Mutating a nanobody against a bacterial GyrI-like small molecule binding domain protein

The surface covered by the nanobody lay across the β-strands of a bacterial GyrI-like small molecule binding domain protein and extended onto a helical stretch and neighboring loops. Aspartates, glutamates and tyrosines made up much of it. All structures and binding outcomes described here were computed, and none came from an assay.

Target sequence: METIVIKLNPELLENPDLDLRYTVPDRIEELSDKKIMDNGYDYLEGQNNPIGIWMKTESAEQNYQFIIDMLKKEMFLENDLSKSAEIYISKSDCDELENCKKVYPL

Starting nanobody sequence: EVQLVESGGGLVQPGGSLTLSCAASGFTIRYYLMAWYRQAPGKKRELVAAIDSDGSTTYMDSVKGRFTISRDNAKNSVYLQMNSLRAEDTAVYYCARVRGRTGTVLSWGQGTLVTVSS

Backbone model:
């Protein structure tokens, strides 16, 4: 399984809400028909300990654009996540962000 | 480097008590789900108790009311208070750093042996 990580910095959110740890991966699973599945959350190194939402899929390179498109079309708990989210990918079962490649924003 | 170091295991009689400690280094536990797992000889490793960053806890059914997981973020440590110990609690106990919701284990400690025997 390959890795997609969605990094959310609470300082950049219009409405910071820890329920994003649940609503974001749930919506991605639903809209992708489980092609992109929840792999849990943690908190990443950096200012204010950004939320890391870890997703697993068979091909990160084929699926990360789907997530970008979704974030541009939908609000999540009153946040436009396309404005502040960062997305990282790896071709491996990655568990450290430093080993992933940033693909959004470029 | 991330390290989890367990201590407090030992030999105890049935009905006795032990407190396990897990000292973390290389990261802060404040924002992680932390857990205790155990592995008895010939069995798979199983979740015993977990505590999320908001303080909410989960226990396996056989330890509810006997074991208590707690965290001290200032000391970067997690604890497992084990009361009313039984022979079936004999196992190596592991501290773990875990992703929330899915239970994906990111880091394991080396383990501390608990033996409950008369």
């Amino acid at each position: 399984m390959e890795t997609i990580v969605i990094k959310l910095n609470p300082e950049l959110l219009e409405n910071p809400d820890l329920d994003l740890r649940y609503t974001v991966p749930d919506r991605i699973e639903e809209l992708s028909d489980k092609k992109i599945m929840d792999n849990g959350y943690d908190y990443l190194e950096g200012q204010n300990n950004p939320i890391g939402i870890w997703m697993k899929t068979e091909s990160a390179e084929q699926n990360y654009q789907f997530i970008i498109d979704m974030l541009k079309k939908e609000m999540f708990l009153e946040n436009d996540l396309s404005k502040s989210a960062e997305i990282y990918i790896s071709k491996s079962d990655c568990d450290e962000l430093e080993n992933c490649k940033k693909v959004y924003p470029l | 480097e991330v390290q989890l170091v367990e201590s407090g295991g030992g030999l105890v009689q049935p009905g006795g008590s032990l407190t396990l400690s897990c000292a973390a280094s290389g990261f802060t536990i404040r924002y992680y789900l932390m857990a205790w797992y155990r592995q008895a000889p010939g069995k798979k490793r199983e979740l015993v108790a977990a505590i999320d960053s908001d303080g909410s806890t989960t226990y396996m059914d056989s330890v509810k009311g006997r074991f208590t997981i707690s965290r001290d973020n200032a000391k970067n440590s997690v604890y497992l208070q084990m009361n009313s110990l039984r022979a079936e609690d004999t196992a190596v106990y592991y501290c773990a750093r875990v992703r929330g919701r899915t239970g994906t284990v990111l880091s394991w400690g080396q383990g501390t042996l608990v033996t409950v025997s008369s």

Residues were numbered sequentially along each chain, without an antibody numbering scheme. The mutations fell in the binder's three complementarity-determining regions, CDR1, CDR2 and CDR3. Each variant was made from, and compared with, the best design so far, called the baseline. The first baseline was the starting nanobody, which could not be placed on the target with confidence.

1. The mutation p.Leu106Ile, in CDR3, had a neutral influence on predicted binding. Ile106 rested against target Asp95, but the starting design offered no reliable pose for comparison. Moving the branch point of a hydrophobic side chain apparently mattered little here, and Leu106 was retained.

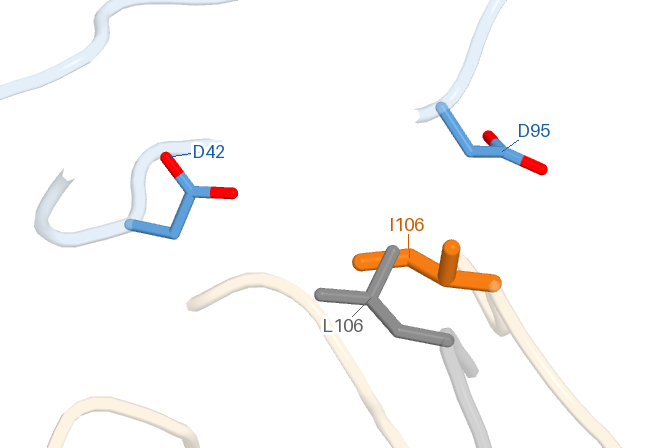
The p.Leu106Ile site with target Asp42 and Asp95, showing the old side chain in gray, the new one in orange and target residues in blue. Only one of the repeated predictions is pictured each time, with dashes for its possible hydrogen bonds; the discussion ignores those that don't recur across predictions.

2. Relative to the baseline, p.Tyr31Asn in CDR1 was predicted to bind better. The binder now had a defined position, in which Asn31 packed against target Tyr43, made a backbone-to-backbone hydrogen bond with it and also hydrogen-bonded to target Glu45. The compact amide may have let the backbones approach while offering a donor to the carboxylate. This variant became the baseline.

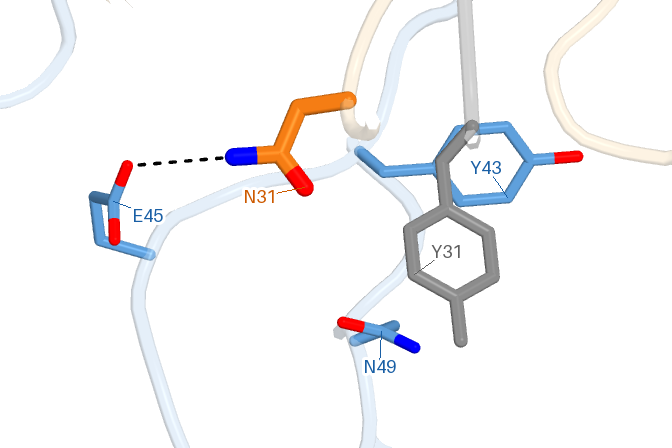
The p.Tyr31Asn site with target Tyr43, Glu45 and Asn49.

3. In CDR2, p.Asp54Glu was a predicted loss for binding. Asp54 had made no persistent target contact, and the longer glutamate only grazed target Leu18 and Arg21. Nearby, binder Asp52 lost its hydrogen bond to target Tyr41, so in this setting the mutation seemed to cost an interaction without supplying a replacement. Asp54 was kept.

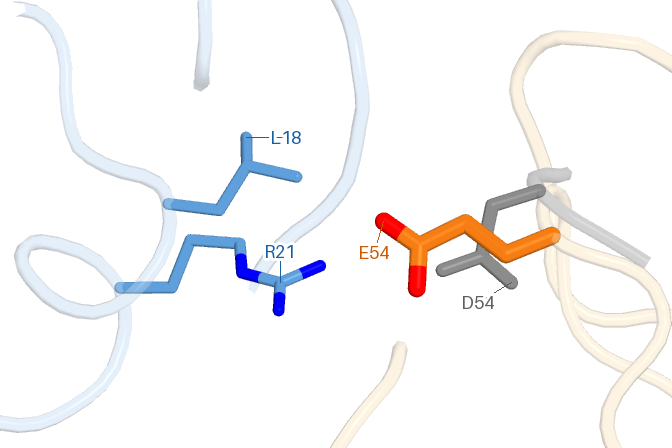
The p.Asp54Glu site with target Leu18 and Arg21.

4. Modelled binding of the CDR3 variant p.Arg101Ile was impaired. Arg101 had formed salt bridges with target Asp26 and Asp38, packed against target Tyr22 and Tyr41, and hydrogen-bonded to the Tyr22 backbone. With isoleucine, no reliable pose emerged. A short hydrocarbon presumably lacked the reach and charge to engage helix and strand together, and Arg101 stayed.

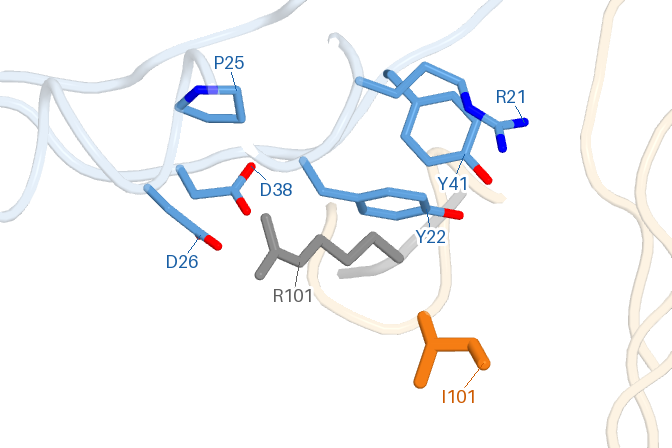
The p.Arg101Ile site with target Tyr22, Asp26, Asp38 and Tyr41.

5. With p.Thr104Tyr in CDR3, the predicted grip on the target was looser than before. Thr104 had hydrogen-bonded to target Asn39, whereas the tyrosine variant could not be placed with confidence. Both side chains carry a hydroxyl, but tyrosine holds it much farther from the backbone, which may have made it a poor substitute. The baseline stood.

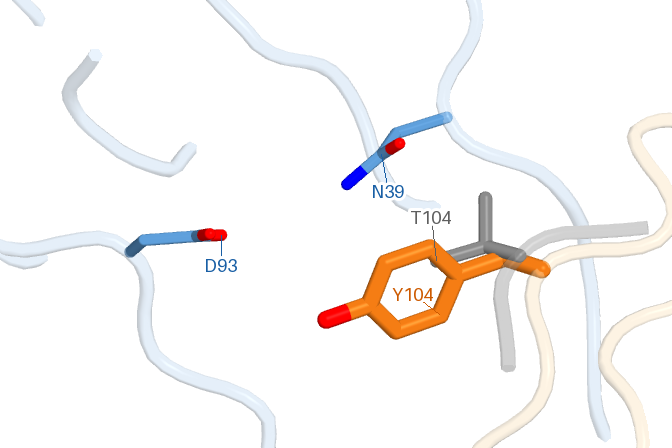
The p.Thr104Tyr site with target Asn39 and Asp93.

6. At the same position, p.Thr104Lys was predicted to be an improvement. Lysine exchanged the hydrogen bond to target Asn39 for salt bridges with target Asp93 and Asp95. Binder Leu106 also settled against Asp95, while binder Arg99 lost a hydrogen bond to the Asn39 backbone. A flexible, positively charged side chain appeared to suit this acidic loop, and Lys104 was carried forward.

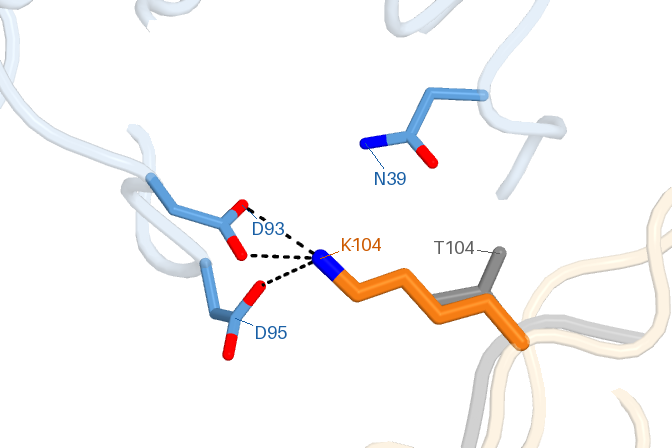
The p.Thr104Lys site with target Asn39, Asp93 and Asp95.

7. The CDR2 mutation p.Asp52Thr disfavored computed binding. Asp52 had formed a salt bridge with target Arg21 and a hydrogen bond with target Tyr41, whereas the neutral threonine held no lasting contact. Binder Arg99 regained its hydrogen bond to the backbone of target Asn39, but this apparently did not make up for the missing carboxylate. Asp52 was retained.

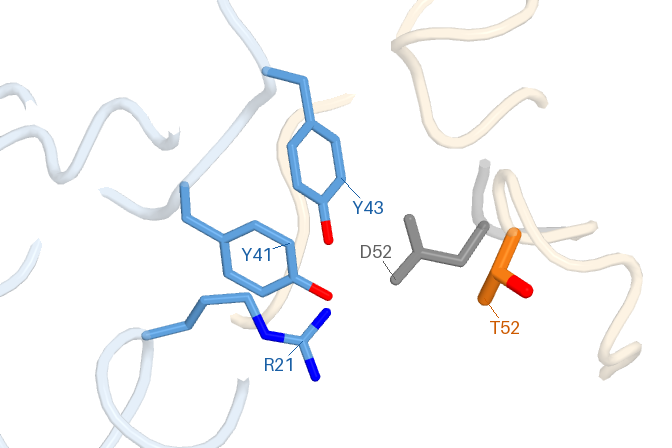
The p.Asp52Thr site with target Arg21, Tyr41 and Tyr43.

8. Relative to the baseline, a variant combining p.Asn31Tyr in CDR1, p.Thr58Ser in CDR2 and p.Gly100Gln in CDR3 was predicted to bind far worse. Asn31 and Gly100 had made backbone-to-backbone hydrogen bonds with target Tyr43 and Tyr41, respectively, while Thr58 had no regular partner. The variant had no dependable pose and was discarded. Undoing the mutation of variant 2 plausibly contributed, but the effects of the three changes could not be separated.

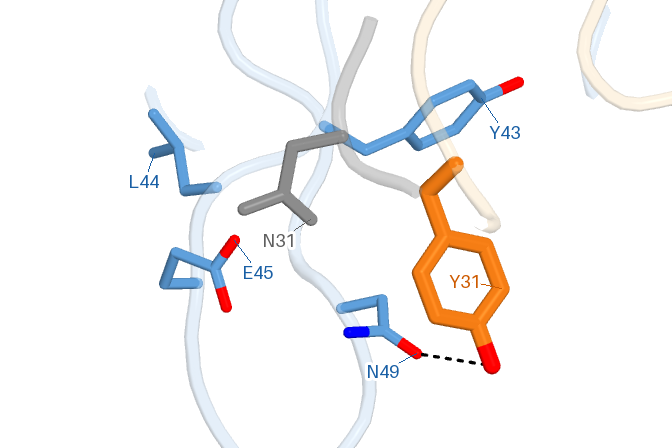
The p.Asn31Tyr site with target Tyr43, Leu44, Glu45 and Asn49.

9. The single CDR3 mutation p.Gly100Thr was a large predicted loss for binding. Gly100 had paired with the backbone of target Tyr41, and with threonine the binder's placement became uncertain. Glycine permits close approaches and backbone angles that a β-branched residue resists, and either property might have been needed here. Gly100 stayed.

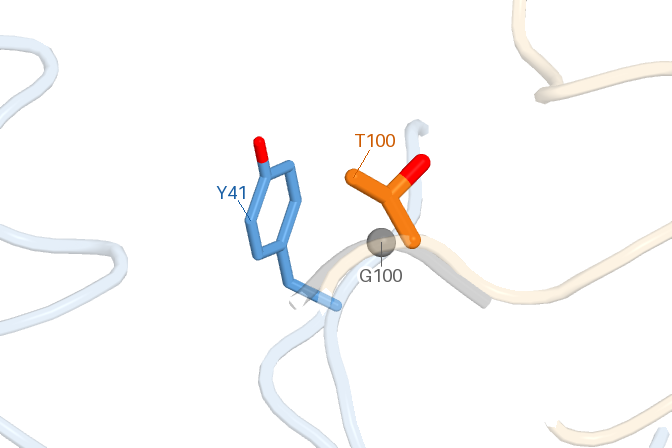
The p.Gly100Thr site with target Tyr41.

10. Modelled binding of the CDR3 variant p.Arg99Tyr was severely impaired. Arg99 had lain against target Gly40 and Trp54 while forming salt bridges with target Asp42 and Asp95. The tyrosine variant yielded no trustworthy pose, perhaps because a neutral ring could not satisfy those carboxylates. The baseline was kept.

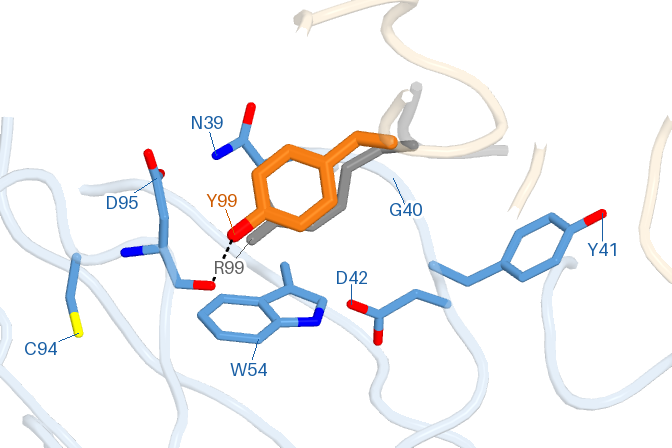
The p.Arg99Tyr site with target Gly40, Asp42, Trp54 and Asp95.

11. With p.Val98Ala in CDR3, the predicted grip on the target was far tighter than before. Neither valine nor alanine made sustained contact with the target. Binder Arg99 recovered its hydrogen bond to the backbone of target Asn39, and binder Arg30 lost one to target Asn49. These shifts did not explain so large a gain, although the smaller side chain may have helped CDR3 adopt a favorable shape. Ala98 joined the baseline.

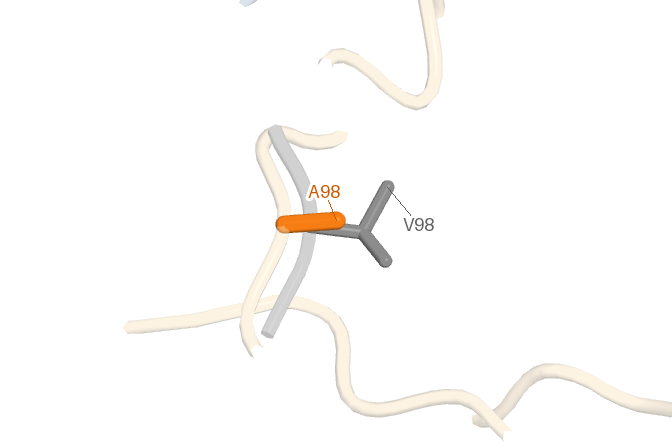
The p.Val98Ala site, with no target residue near enough to be drawn.

12. In CDR3, p.Lys104Tyr was predicted to be a setback. Tyrosine packed against target Asn39 and hydrogen-bonded to target Asp93, but the lysine's salt bridges with target Asp93 and Asp95 were gone. The ring could evidently be accommodated in this background, which suggested that the missing positive charge was the main cost. Lys104 was retained.

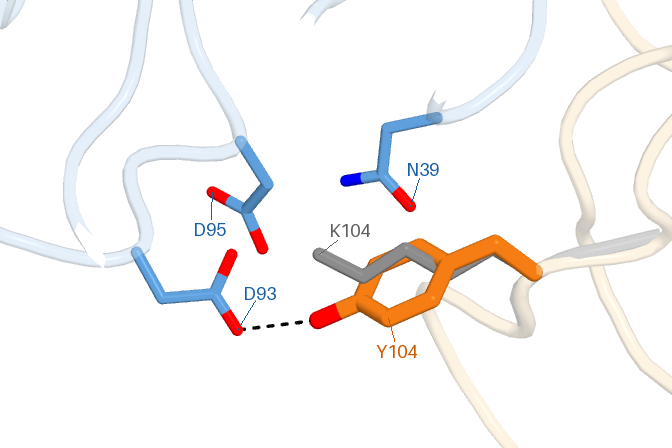
The p.Lys104Tyr site with target Asn39, Asp93 and Asp95.

13. The CDR3 mutation p.Arg99Leu strongly disfavored computed binding. Leucine preserved the packing against target Gly40, Tyr41 and Trp54 and touched target Asp42. However, it lost arginine's salt bridges with target Asp42 and Asp95 and its hydrogen bonds to the backbone of target Asn39 and Cys94. Binder Lys104 and Leu106 also parted from Asp95. Packing alone thus seemed insufficient here, and Arg99 stayed.

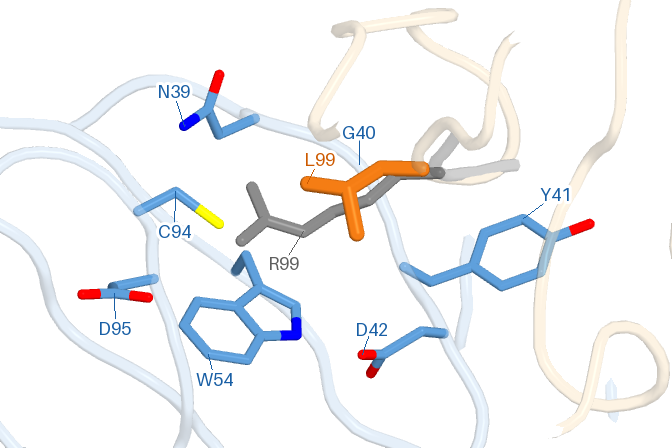
The p.Arg99Leu site with target Asn39, Gly40, Tyr41, Asp42, Trp54, Cys94 and Asp95.

14. Relative to the baseline, p.Arg99Trp was predicted to bind far worse. Arginine's network of contacts gave way to a complex that could not be modelled with confidence. Tryptophan, tyrosine and leucine differ in size and shape, but all lack the charged, hydrogen-bonding guanidinium group, the likeliest common reason for their results. The baseline stood.

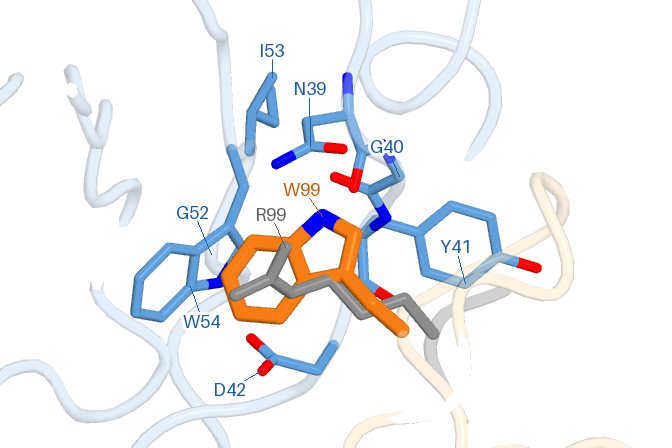
The p.Arg99Trp variant laid onto the earlier design's pose, with target Asn39, Gly40, Tyr41, Asp42 and Trp54.

15. Modelled binding of the CDR2 variant p.Asp52Trp was impaired. Asp52 had both packed against and hydrogen-bonded to target Tyr41, which the much larger indole merely brushed. Together with the threonine result, this suggested that a small carboxylate suited the position better than a neutral side chain of either size. Asp52 was kept.

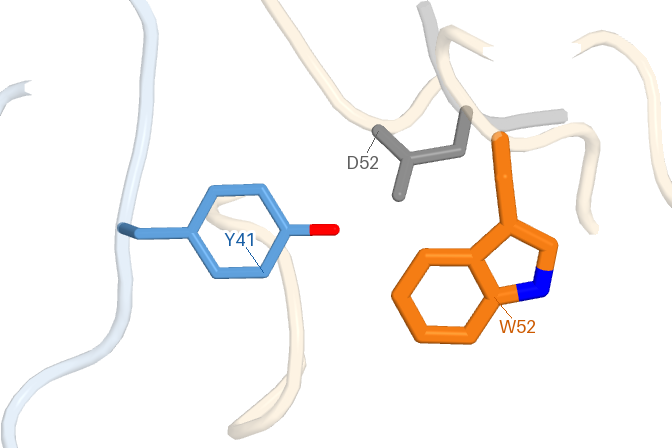
The p.Asp52Trp site with target Tyr41.

16. In CDR1, p.Tyr32Gly was a large predicted loss for binding. Tyr32 had rested against target Asp42, whereas glycine made no stable contact, and binder Arg99 lost its salt bridge to that same aspartate. The ring may therefore have helped to hold the charged pair in position, and glycine may also have loosened the loop. Tyr32 was retained.

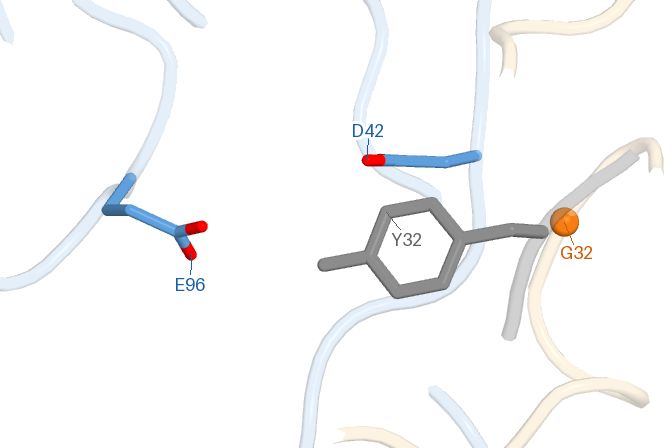
The p.Tyr32Gly site with target Asp42 and Glu96.

17. With p.Ser53Pro and p.Asp54Glu in CDR2 and p.Gly103Tyr in CDR3, the predicted grip was tighter than before. Pro53 packed against target Tyr43 as serine had, and position 103 still made no steady contact. Unlike the aspartate it replaced, Glu54 formed a salt bridge with target Arg21 and both packed against and hydrogen-bonded to Tyr43. Binder Thr102 gained hydrogen bonds to the backbone of target Asn39 and Gly40, while binder Asp52 lost its bond to target Tyr41. Because p.Asp54Glu alone had been unfavorable in an earlier baseline, its effect probably depended on context, and no single mutation could be credited. All three were carried forward.

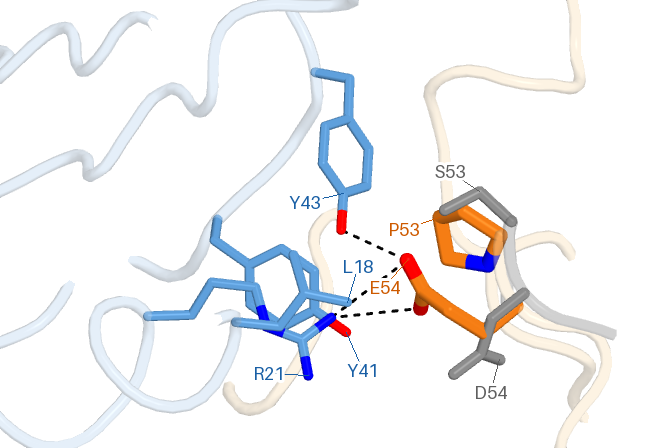
The p.Asp54Glu and p.Ser53Pro sites with target Leu18, Arg21, Tyr41 and Tyr43.

18. In CDR1, p.Tyr32Trp was predicted to be a major setback. Tryptophan lay against target Asp42 as tyrosine had, but the adjacent binder Asn31 lost its hydrogen bond to target Glu45. The larger ring may have shifted the loop, although the contacts accounted only partly for the size of the loss. Tyr32 stayed.

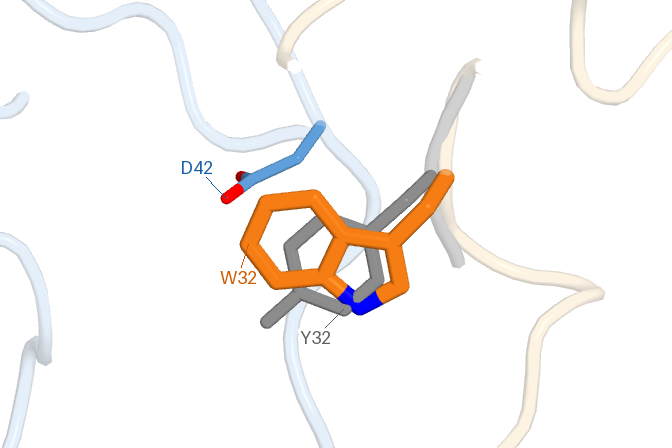
The p.Tyr32Trp site with target Asp42.

19. The CDR2 mutation p.Pro53Ala had a neutral influence on predicted binding. Alanine maintained the packing against target Tyr43, while binder Thr102 lost its hydrogen bonds to the backbone of target Asn39 and Gly40. Neither those bonds nor the proline ring therefore seemed essential to the gain in variant 17. With no advantage to the change, Pro53 was kept.

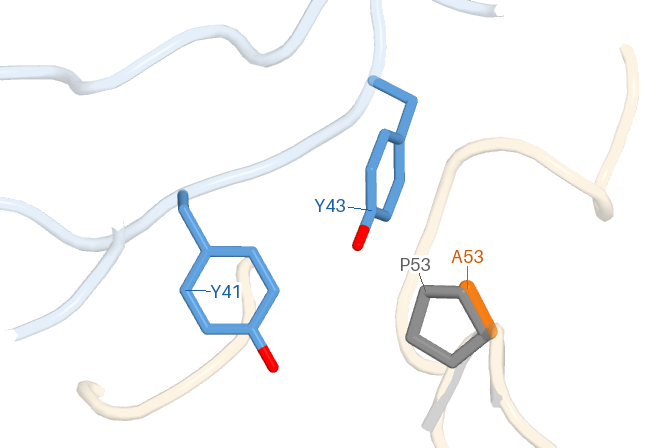
The p.Pro53Ala site with target Tyr41 and Tyr43.

The best design overall was variant 17, which carried p.Tyr31Asn, p.Ser53Pro, p.Asp54Glu, p.Val98Ala, p.Gly103Tyr and p.Thr104Lys. It was predicted to bind far better than the starting nanobody, and its interface was modelled with confidence.

Final nanobody sequence: EVQLVESGGGLVQPGGSLTLSCAASGFTIRNYLMAWYRQAPGKKRELVAAIDPEGSTTYMDSVKGRFTISRDNAKNSVYLQMNSLRAEDTAVYYCARARGRTYKVLSWGQGTLVTVSS

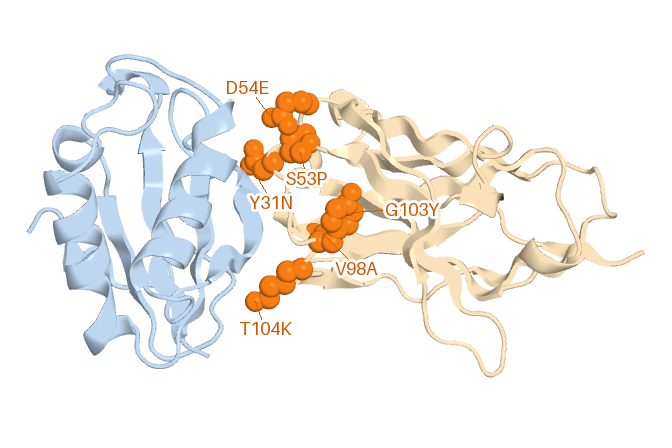
The whole final complex, with the target in pale blue, the binder in pale orange and the side chains that differ from the start as orange spheres.

Taken together, the predictions favored a binder that met this target's acidic residues with positive charges from CDR3. Binder Arg99 paired with target Asp42 and Asp95, Arg101 with target Asp26 and Asp38, and Lys104 with target Asp93 and Asp95. Binder Arg97 also paired with target Glu96, although it was never varied. Along the target strand, the models favored backbone hydrogen bonds from a glycine at binder position 100 and an asparagine at 31, with a tyrosine at 32 resting against target Asp42.

Around this core, the predictions preferred aspartate at binder position 52 and alanine over valine at 98, even though that residue made no steady target contact. Glutamate at 54 engaged target Arg21 and Tyr43, but was favored only in combination with other mutations. Position 53 accepted proline or alanine, and leucine and isoleucine fared alike at 106 in the starting design. The changes to avoid, according to the predictions, were neutral hydrophobic or aromatic replacements for the charges at 99, 101 and 104, an added side chain at 100, loss of the carboxylate at 52, and either removal or enlargement of the ring at 32.